The target is a bacterial YgiT-type zinc finger domain-containing protein.

Target sequence: MKPTDPASCPLCGGRQESGTTTFTAELGFGVVVIRNVPARICQQCGEAWIDDAVAEALERRVNDARVQRQQVAVFAM

Starting antibody Fv, with VH and VL each numbered sequentially: VH: EVQLQESGAELMKPGASVKISCKATGYTEKYFNMEWIKQRPGHSLEWIGEILTAFGEIYYNEKVKGKVTFTADASSNTAYMQLSSLTSEDSAVYYCARLERRHGYWGQGTTLTVSS VL: DIELTQSPATLSVTPGDSVSLSCRASQSIDNNLHWYQQKSHESPRLLIKYADQSLSGIPSRFSGSGSGTDFTLSINSVETEDFGVYFCQQRSISSGTFGGGTKLDIK

Modelled complex:
Amino acid sequence: MKPTDPASCPLCGGRQESGTTTFTAELGFGVVVIRNVPARICQQCGEAWIDDAVAEALERRVNDARVQRQQVAVFAM
Amino acid sequence: EVQLQESGAELMKPGASVKISCKATGYTEKYFNMEWIKQRPGHSLEWIGEILTAFGEIYYNEKVKGKVTFTADASSNTAYMQLSSLTSEDSAVYYCARLERRHGYWGQGTTLTVSS
Amino acid sequence: DIELTQSPATLSVTPGDSVSLSCRASQSIDNNLHWYQQKSHESPRLLIKYADQSLSGIPSRFSGSGSGTDFTLSINSVETEDFGVYFCQQRSISSGTFGGGTKLDIK
């Protein structure tokens, strides 16, 4: 990533800062909670935005929990 | 559009080390994932491992532990794979791949030949 | 470790035939199975993800099905450009097992 100003929030145009968020996924038979997910946090509206690479890694962790049929899974990044 | 360009073919002697690079162009996000895949002639694809820069995590296939080292340079959008103590079993095409939710991007492959 | 067994090893067909390629997992992987095509001297191409989800730009004659341990890639009316090797893959955060491949040859 080039060293530029933080990207504006796609929703409200506010300034974004690096931070973390908690991601949850519903499996039907269970739930997955993934803490400390790297994100850009809008300082105006509070929305969390994540890179595609982060989203891909979350999807794989969710799918691993689904394959193992975990009823409750909590991960920390 | 994301494109992956690998470094050129390598001819190496047994016992040497080699470092293969994979440069991503068209990529604008802070974090990236890069998988590495080996294919010997006439064989299936073998997963070597992956680097996940967002999480500071590196995963290696247990079968290559100790032979392979992954690194990345975020400023140049380049991932590297170093192979050490080369043997004839390391002769293969090595692919870097970025497998996203909607797209799969693959490098063109780097042919490594380890001559006896 | 999860093993993926592809069958048959080689499938010889005439263009226009419809074919099915099999991939069997050694234990249940739900829908976590992906299909690739590799033509001679080319990098693999992702065709299907998560058992049955087609990627953008993949011809509609390719489809996937299955869940659990048994998975199928179907090619309806094979075209000459479809000849090559097909691999299945299981992916997790810490592993990425490939099957041994099925070669699709012209009869």

All structures and binding effects here come from computation, not measurement.

## Step 1: CDR-H1 and CDR-L3

With VH E29D/Y31N and VL S92T/I93L, predicted binding moves downward. In the starting design, our first reference, VH Y31 lies against target P38 and V54, and VL I93 against target R60 and R61. Losing the aromatic ring could be costly, but the variant cannot be placed reliably on the target, so no single swap can be blamed.

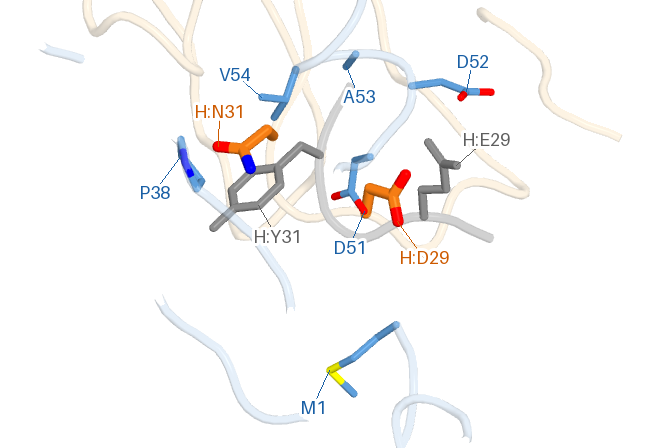
VH E29D/Y31N near target P38, D51, D52 and V54, with old side chains gray, new ones orange and target residues blue. These views use one predicted model apiece and draw its polar contacts as dashes; some don't hold up in repeat predictions, and the text doesn't count them.

## Step 2: A lysine and a methionine

Edited by VH E29K/F55M, the binder is expected to bind about as strongly as before. VH K29 removes an acid from beside target D51 and D52 but only grazes D51. VH M55 keeps the phenylalanine's contacts with target A57 and M77, trading P38 and V54 for R61. Charge relief may offset lost packing, or both swaps may matter little. The reference stays.

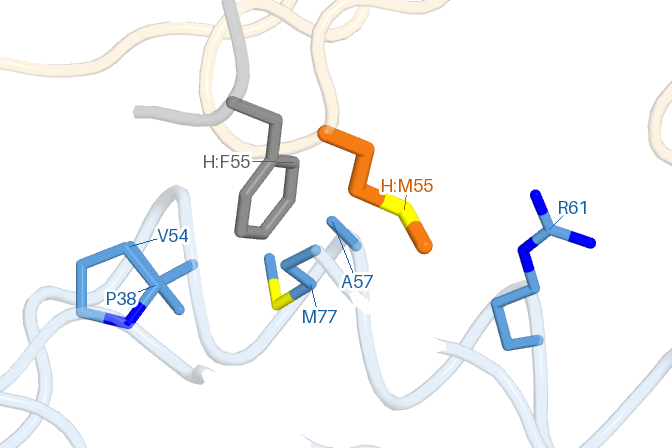
VH F55M among target P38, V54, A57, R61 and M77.

## Step 3: CDR-H3 and two VL loops

The prediction for VH R98L/E100D with VL Y50N/S92D is that binding improves, making this the reference. VL Y50 rested on target E59 and N63, hydrogen bonding to N63; the smaller asparagine bonds to both. VH D100 settles against target D52 and A53 despite the like charge, and VH R101 gains a backbone hydrogen bond with D52. VH L98 makes no lasting contact, and VL D92 puts an acid near target D64. Shorter side chains at VH 100 and VL 50 may fit the target's helix better, though this step cannot divide the credit.

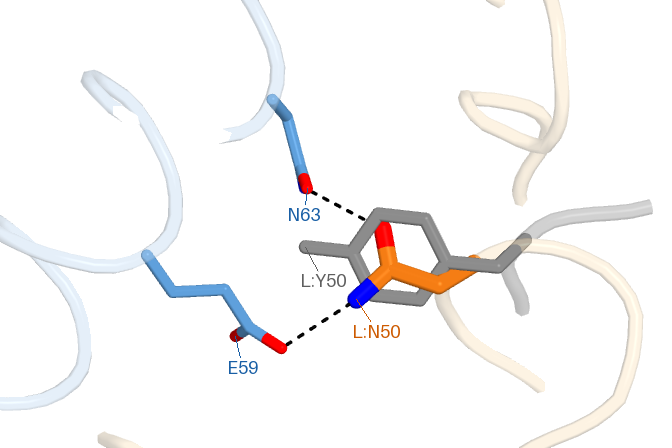
VL Y50N beside target E59 and N63.

## Step 4: Two serines

With VH M34S and VL D92S built in, the target is predicted to find the binder a tighter partner, and both swaps carry forward. Restoring VL S92 removes the negative charge beside target D64, plausibly easing repulsion. The backbones of VH K30 and Y31 also regain hydrogen bonds to target D51. Neither residue at VH 34 holds a target contact, so any contribution there is probably indirect.

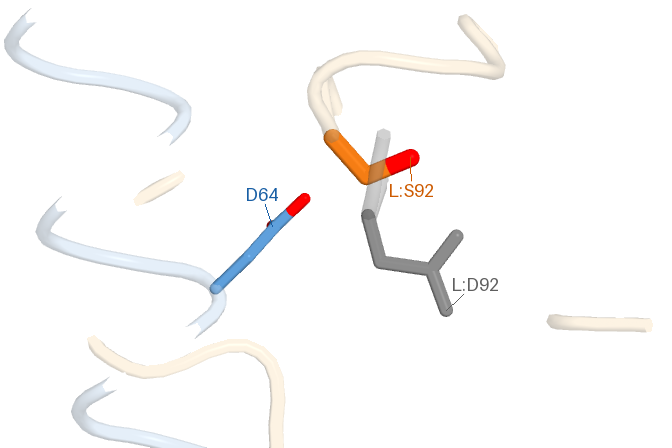
VL D92S beside target D64.

## Step 5: CDR-H2 and two VL loops

Once the binder acquires VH L52K/F55M and VL N50R/S92G, the modelled complex is far less stable, and the reference stands. VL R50 forms salt bridges with target E56 and E59, but VH K52 brings a positive charge close to target R60. VH M55 gives up target P38, and VL I93 loses its backbone hydrogen bond to target D64. Together these costs seem to outweigh the new bridges, though the bulky arginine could itself be a burden.

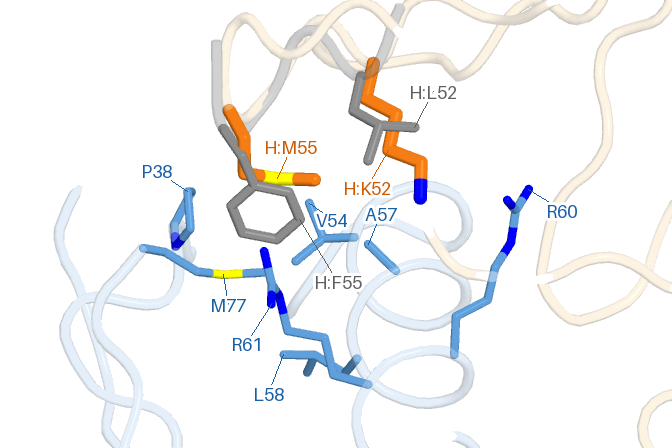
VH L52K/F55M with target P38, A57, R60 and M77.

## Step 6: An isomer in CDR-L3

For the binder carrying VL I93L, computed association is disfavored relative to the reference, so isoleucine stays. Leucine still touches target R60, R61 and D64, but loses A57 and the backbone hydrogen bond to D64. Across the interface, VH K30 and Y31 lose their bonds to target D51, although some other contacts form. Since only the side chain's branching changes, shape probably matters here for seating the whole Fv.

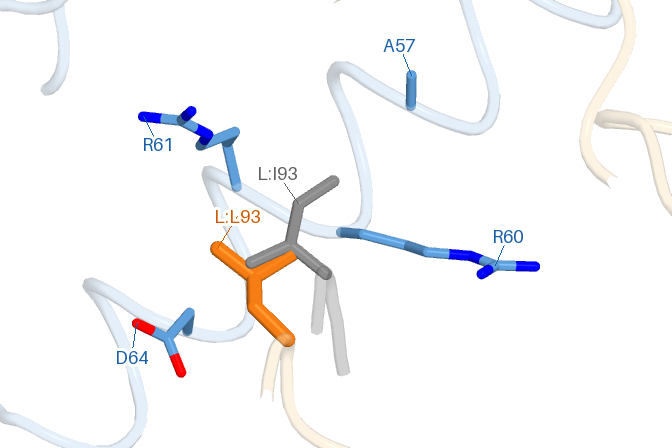
VL I93L against target A57, R60, R61 and D64.

## Step 7: A leucine in CDR-H3

For VH R101L, the predicted direction of binding is downward, and the swap is dropped. Leucine preserves the backbone hydrogen bond with target D52 and the packing against D52 and A55, but cannot replace the arginine's salt bridge to D52. The bonds from VH K30 and Y31 to target D51 also disappear. This acidic patch appears to reward a positive charge beyond simple packing.

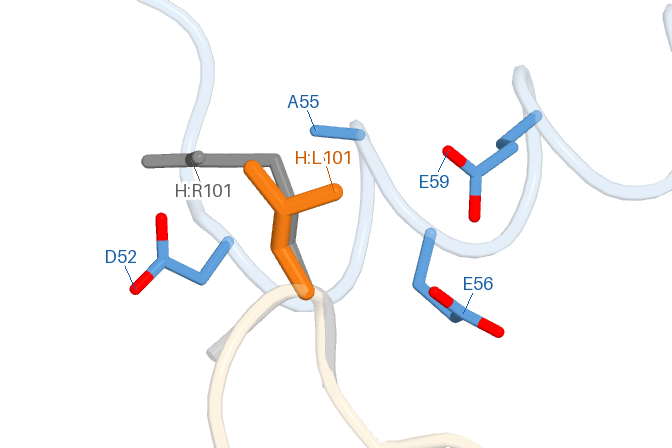
VH R101L near target D52, A55, E56 and E59.

## Step 8: Swaps across four loops

Given VH E29W/L52I/D100I and VL I29G, the binder is expected to bind far less strongly. In the reference, which stays, VH E29 and D100 both lie against target D52, whereas VH L52 and VL I29 only skim the target. Bulky hydrophobic groups may suit that polar patch poorly, and glycine may loosen CDR-L1. With no dependable model of the bound variant, both ideas remain conjecture.

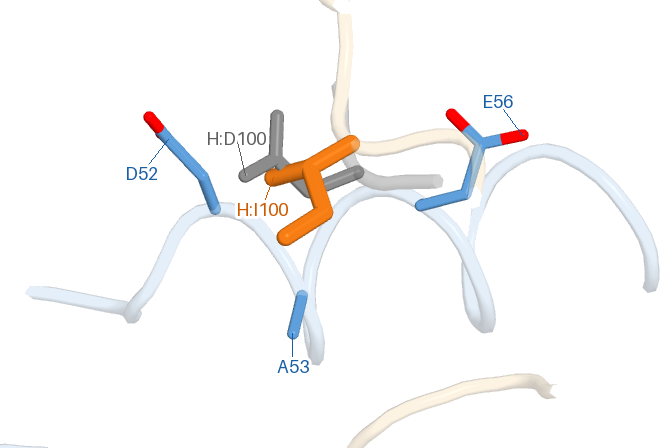
VH D100I near target D52, A53 and E56.

## Step 9: A glycine in CDR-H2

The takeaway for VH A54G is that predicted binding improves, and this becomes the reference. Alanine and glycine alike only brush target P38 and V54. The change shows next door, where VH F55 adds target V37 and L58 to its contacts; VH Y31 also closes onto target D51. Removing the methyl group, or freeing the backbone, probably lets the phenyl ring sit deeper in its hydrophobic patch.

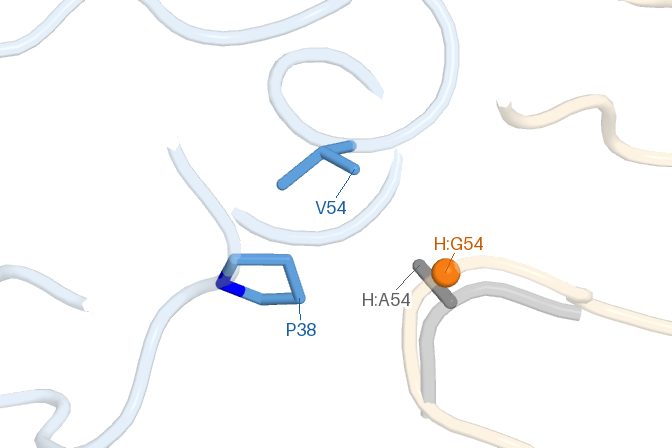
VH A54G beside target P38 and V54.

## Step 10: A shorter acid in CDR-H1

With VH E29D, the target is predicted to find an essentially unchanged partner. Aspartate keeps the hydrogen bond to the backbone of target D52 and remains near the charges of D51 and D52. It gives up packing against D52, apparently at little cost. The reference keeps glutamate.

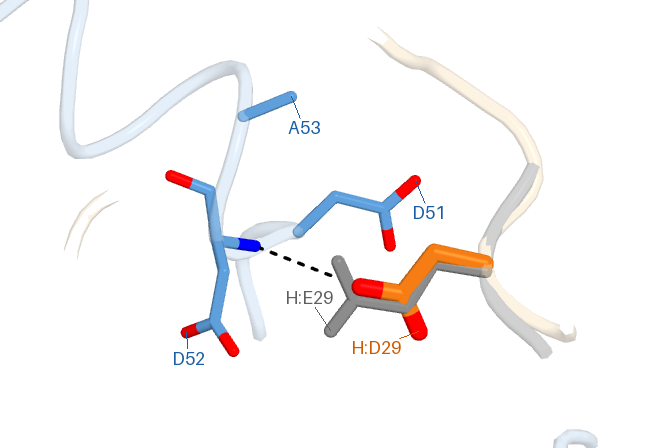
VH E29D near target D51, D52 and A53.

## Step 11: CDR-H3 and CDR-L2

If the binder takes on VH R102K and VL N50Y, the computed complex is much less stable, so neither is kept. VH R102 formed a salt bridge with target D52, which the lysine here fails to hold. VL N50 only grazed target E59, whereas tyrosine presses on E59 and N63, and VL D30 loses its hydrogen bond to N63. On this step alone, either swap could be responsible.

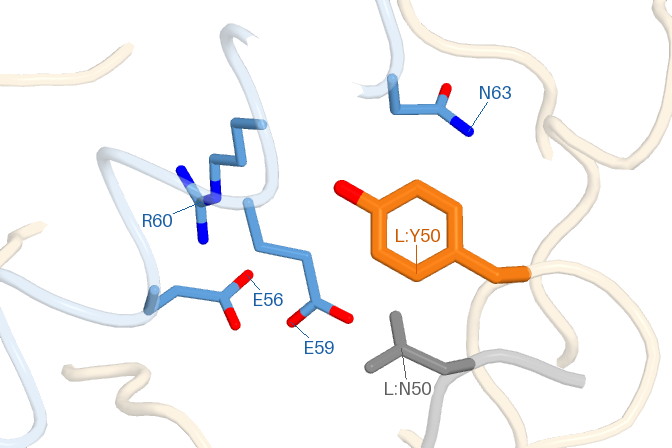
VL N50Y with target E56, E59, R60 and N63.

## Step 12: Two aromatics and CDR-L1

With VH Y27W/F55M and VL D30N/N31S, modelled association is less favorable than for the reference, which is retained. VH M55 keeps target A57 and M77 and picks up R61, but surrenders V37, P38, V54 and L58. VL N30 still hydrogen bonds to target N63 but lacks the charge to pair with R66. Both losses are plausible causes, since VH 27 and VL 31 have little contact before or after.

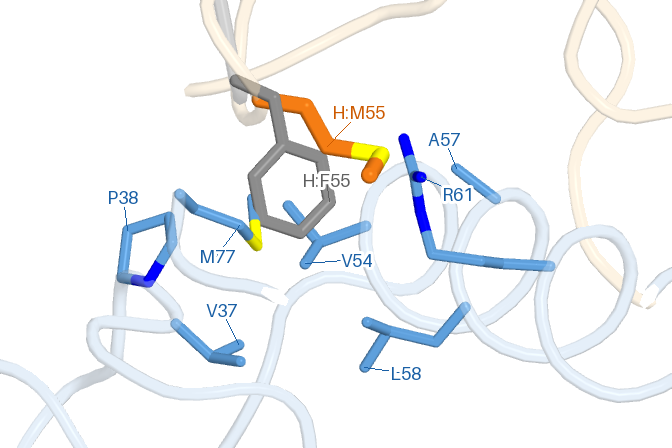
VH F55M among target V37, P38, V54, A57, L58, R61 and M77.

## Step 13: A charge reversal

VH K30E moves predicted binding in neither direction to any real extent. This position hydrogen bonds to target D51 through its backbone, and glutamate does the same, which probably explains why even a reversed charge is tolerated. The reference keeps lysine.

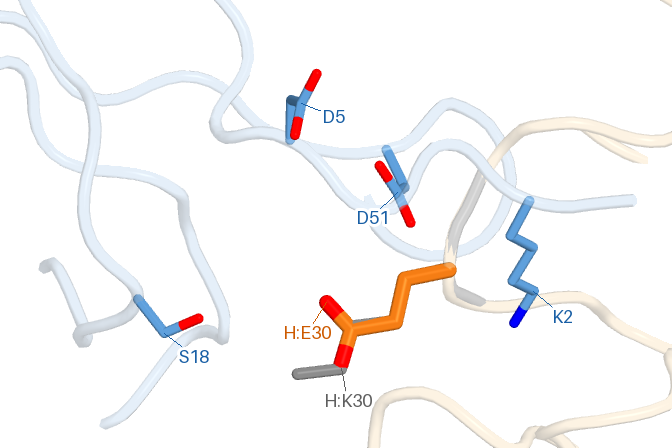
VH K30E near target K2, D5, S18 and D51.

## Step 14: CDR-H1 and CDR-L2

Edited by VH K30E and VL N50Y, the binder is predicted to bind far less strongly, and the pair is discarded. VH E30 keeps its backbone bond to target D51 and adds one to K2. Because that swap was neutral alone, the tyrosine is implicated. It again lies on target E59 and N63, and VL D30 again loses N63, while VL I93 slips off target A57 and R60. The ring seems to make its contacts at its neighbors' expense.

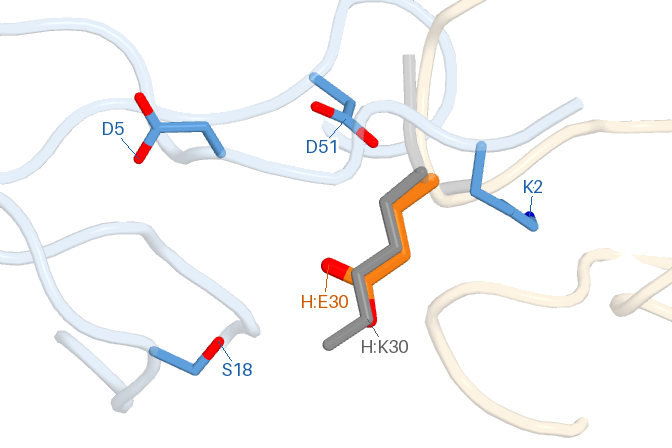
VH K30E with target K2, D5, S18 and D51.

## Step 15: CDR-H1 and CDR-H3

For VH K30E/R102K, computed binding holds steady, and the reference is unchanged. VH E30 retains the backbone bond to target D51, and this time VH K102 keeps the arginine's packing and salt bridge with target D52. Either basic residue can apparently serve, which points to VL N50Y as the main cause of the drop in step 11.

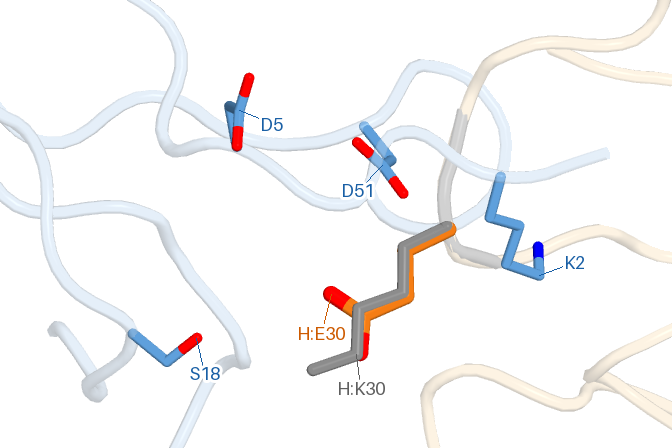
VH K30E alongside target K2, D5, S18 and D51.

## Step 16: Two swaps in CDR-H3

With VH L98R/R102K engineered in, the target is expected to find a partner about as tight as the reference, which stays. VH K102 again pairs with target D52, and neither residue at VH 98 holds a contact. New contacts from VH L99 to target E56 and from VL S92 to target R60 bring no clear benefit. This suggests that VH R98L contributed little in step 3.

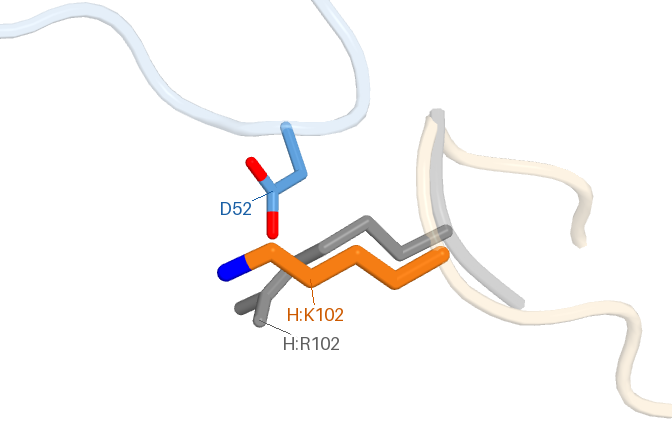
VH R102K beside target D52.

## The final design

The best design is the reference from step 9, carrying VH M34S/A54G/R98L/E100D and VL Y50N. It is predicted to bind far better than the start, and its interface is modelled with confidence.

Final sequence: VH: EVQLQESGAELMKPGASVKISCKATGYTEKYFNSEWIKQRPGHSLEWIGEILTGFGEIYYNEKVKGKVTFTADASSNTAYMQLSSLTSEDSAVYYCALLDRRHGYWGQGTTLTVSS VL: DIELTQSPATLSVTPGDSVSLSCRASQSIDNNLHWYQQKSHESPRLLIKNADQSLSGIPSRFSGSGSGTDFTLSINSVETEDFGVYFCQQRSISSGTFGGGTKLDIK

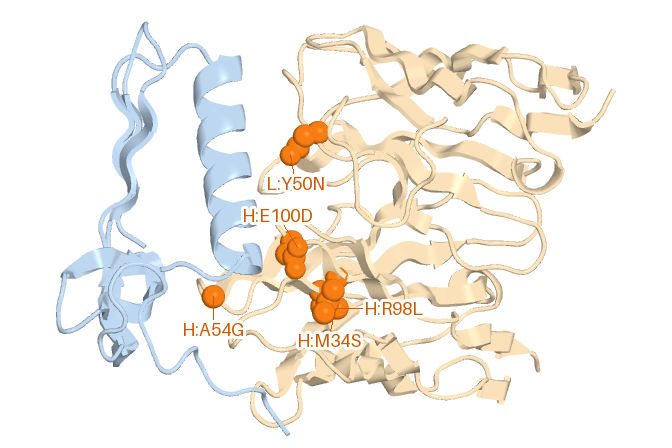
The final complex, with the target pale blue, the binder pale orange and side chains that differ from the start as orange spheres.

## What this target wants

At the acidic start of the target's helix, the predictions favor positive side chains facing D52: arginine at VH 101, and arginine or lysine at VH 102. Target D51 is held by the backbones of VH 30 and 31, with either charge accepted at VH 30. Acids at VH 29 and 100 are tolerated nearby.

The hydrophobic patch of target V37, P38, V54, A57, L58 and M77 is best covered by phenylalanine at VH 55 with glycine at VH 54. Methionine at VH 55 covers less, though it was never tried alone. Farther along the helix, the favored design sets the acids VH E50, VH E57 and VL D30 against target R60, R61 and R66 respectively, with isoleucine at VL 93 and a small, polar asparagine at VL 50.

The predictions argue most clearly against tyrosine at VL 50, then against leucine at VL 93 or VH 101. Combined swaps also hint at avoiding an acid at VL 92, beside target D64, and a base at VH 52, beside target R60.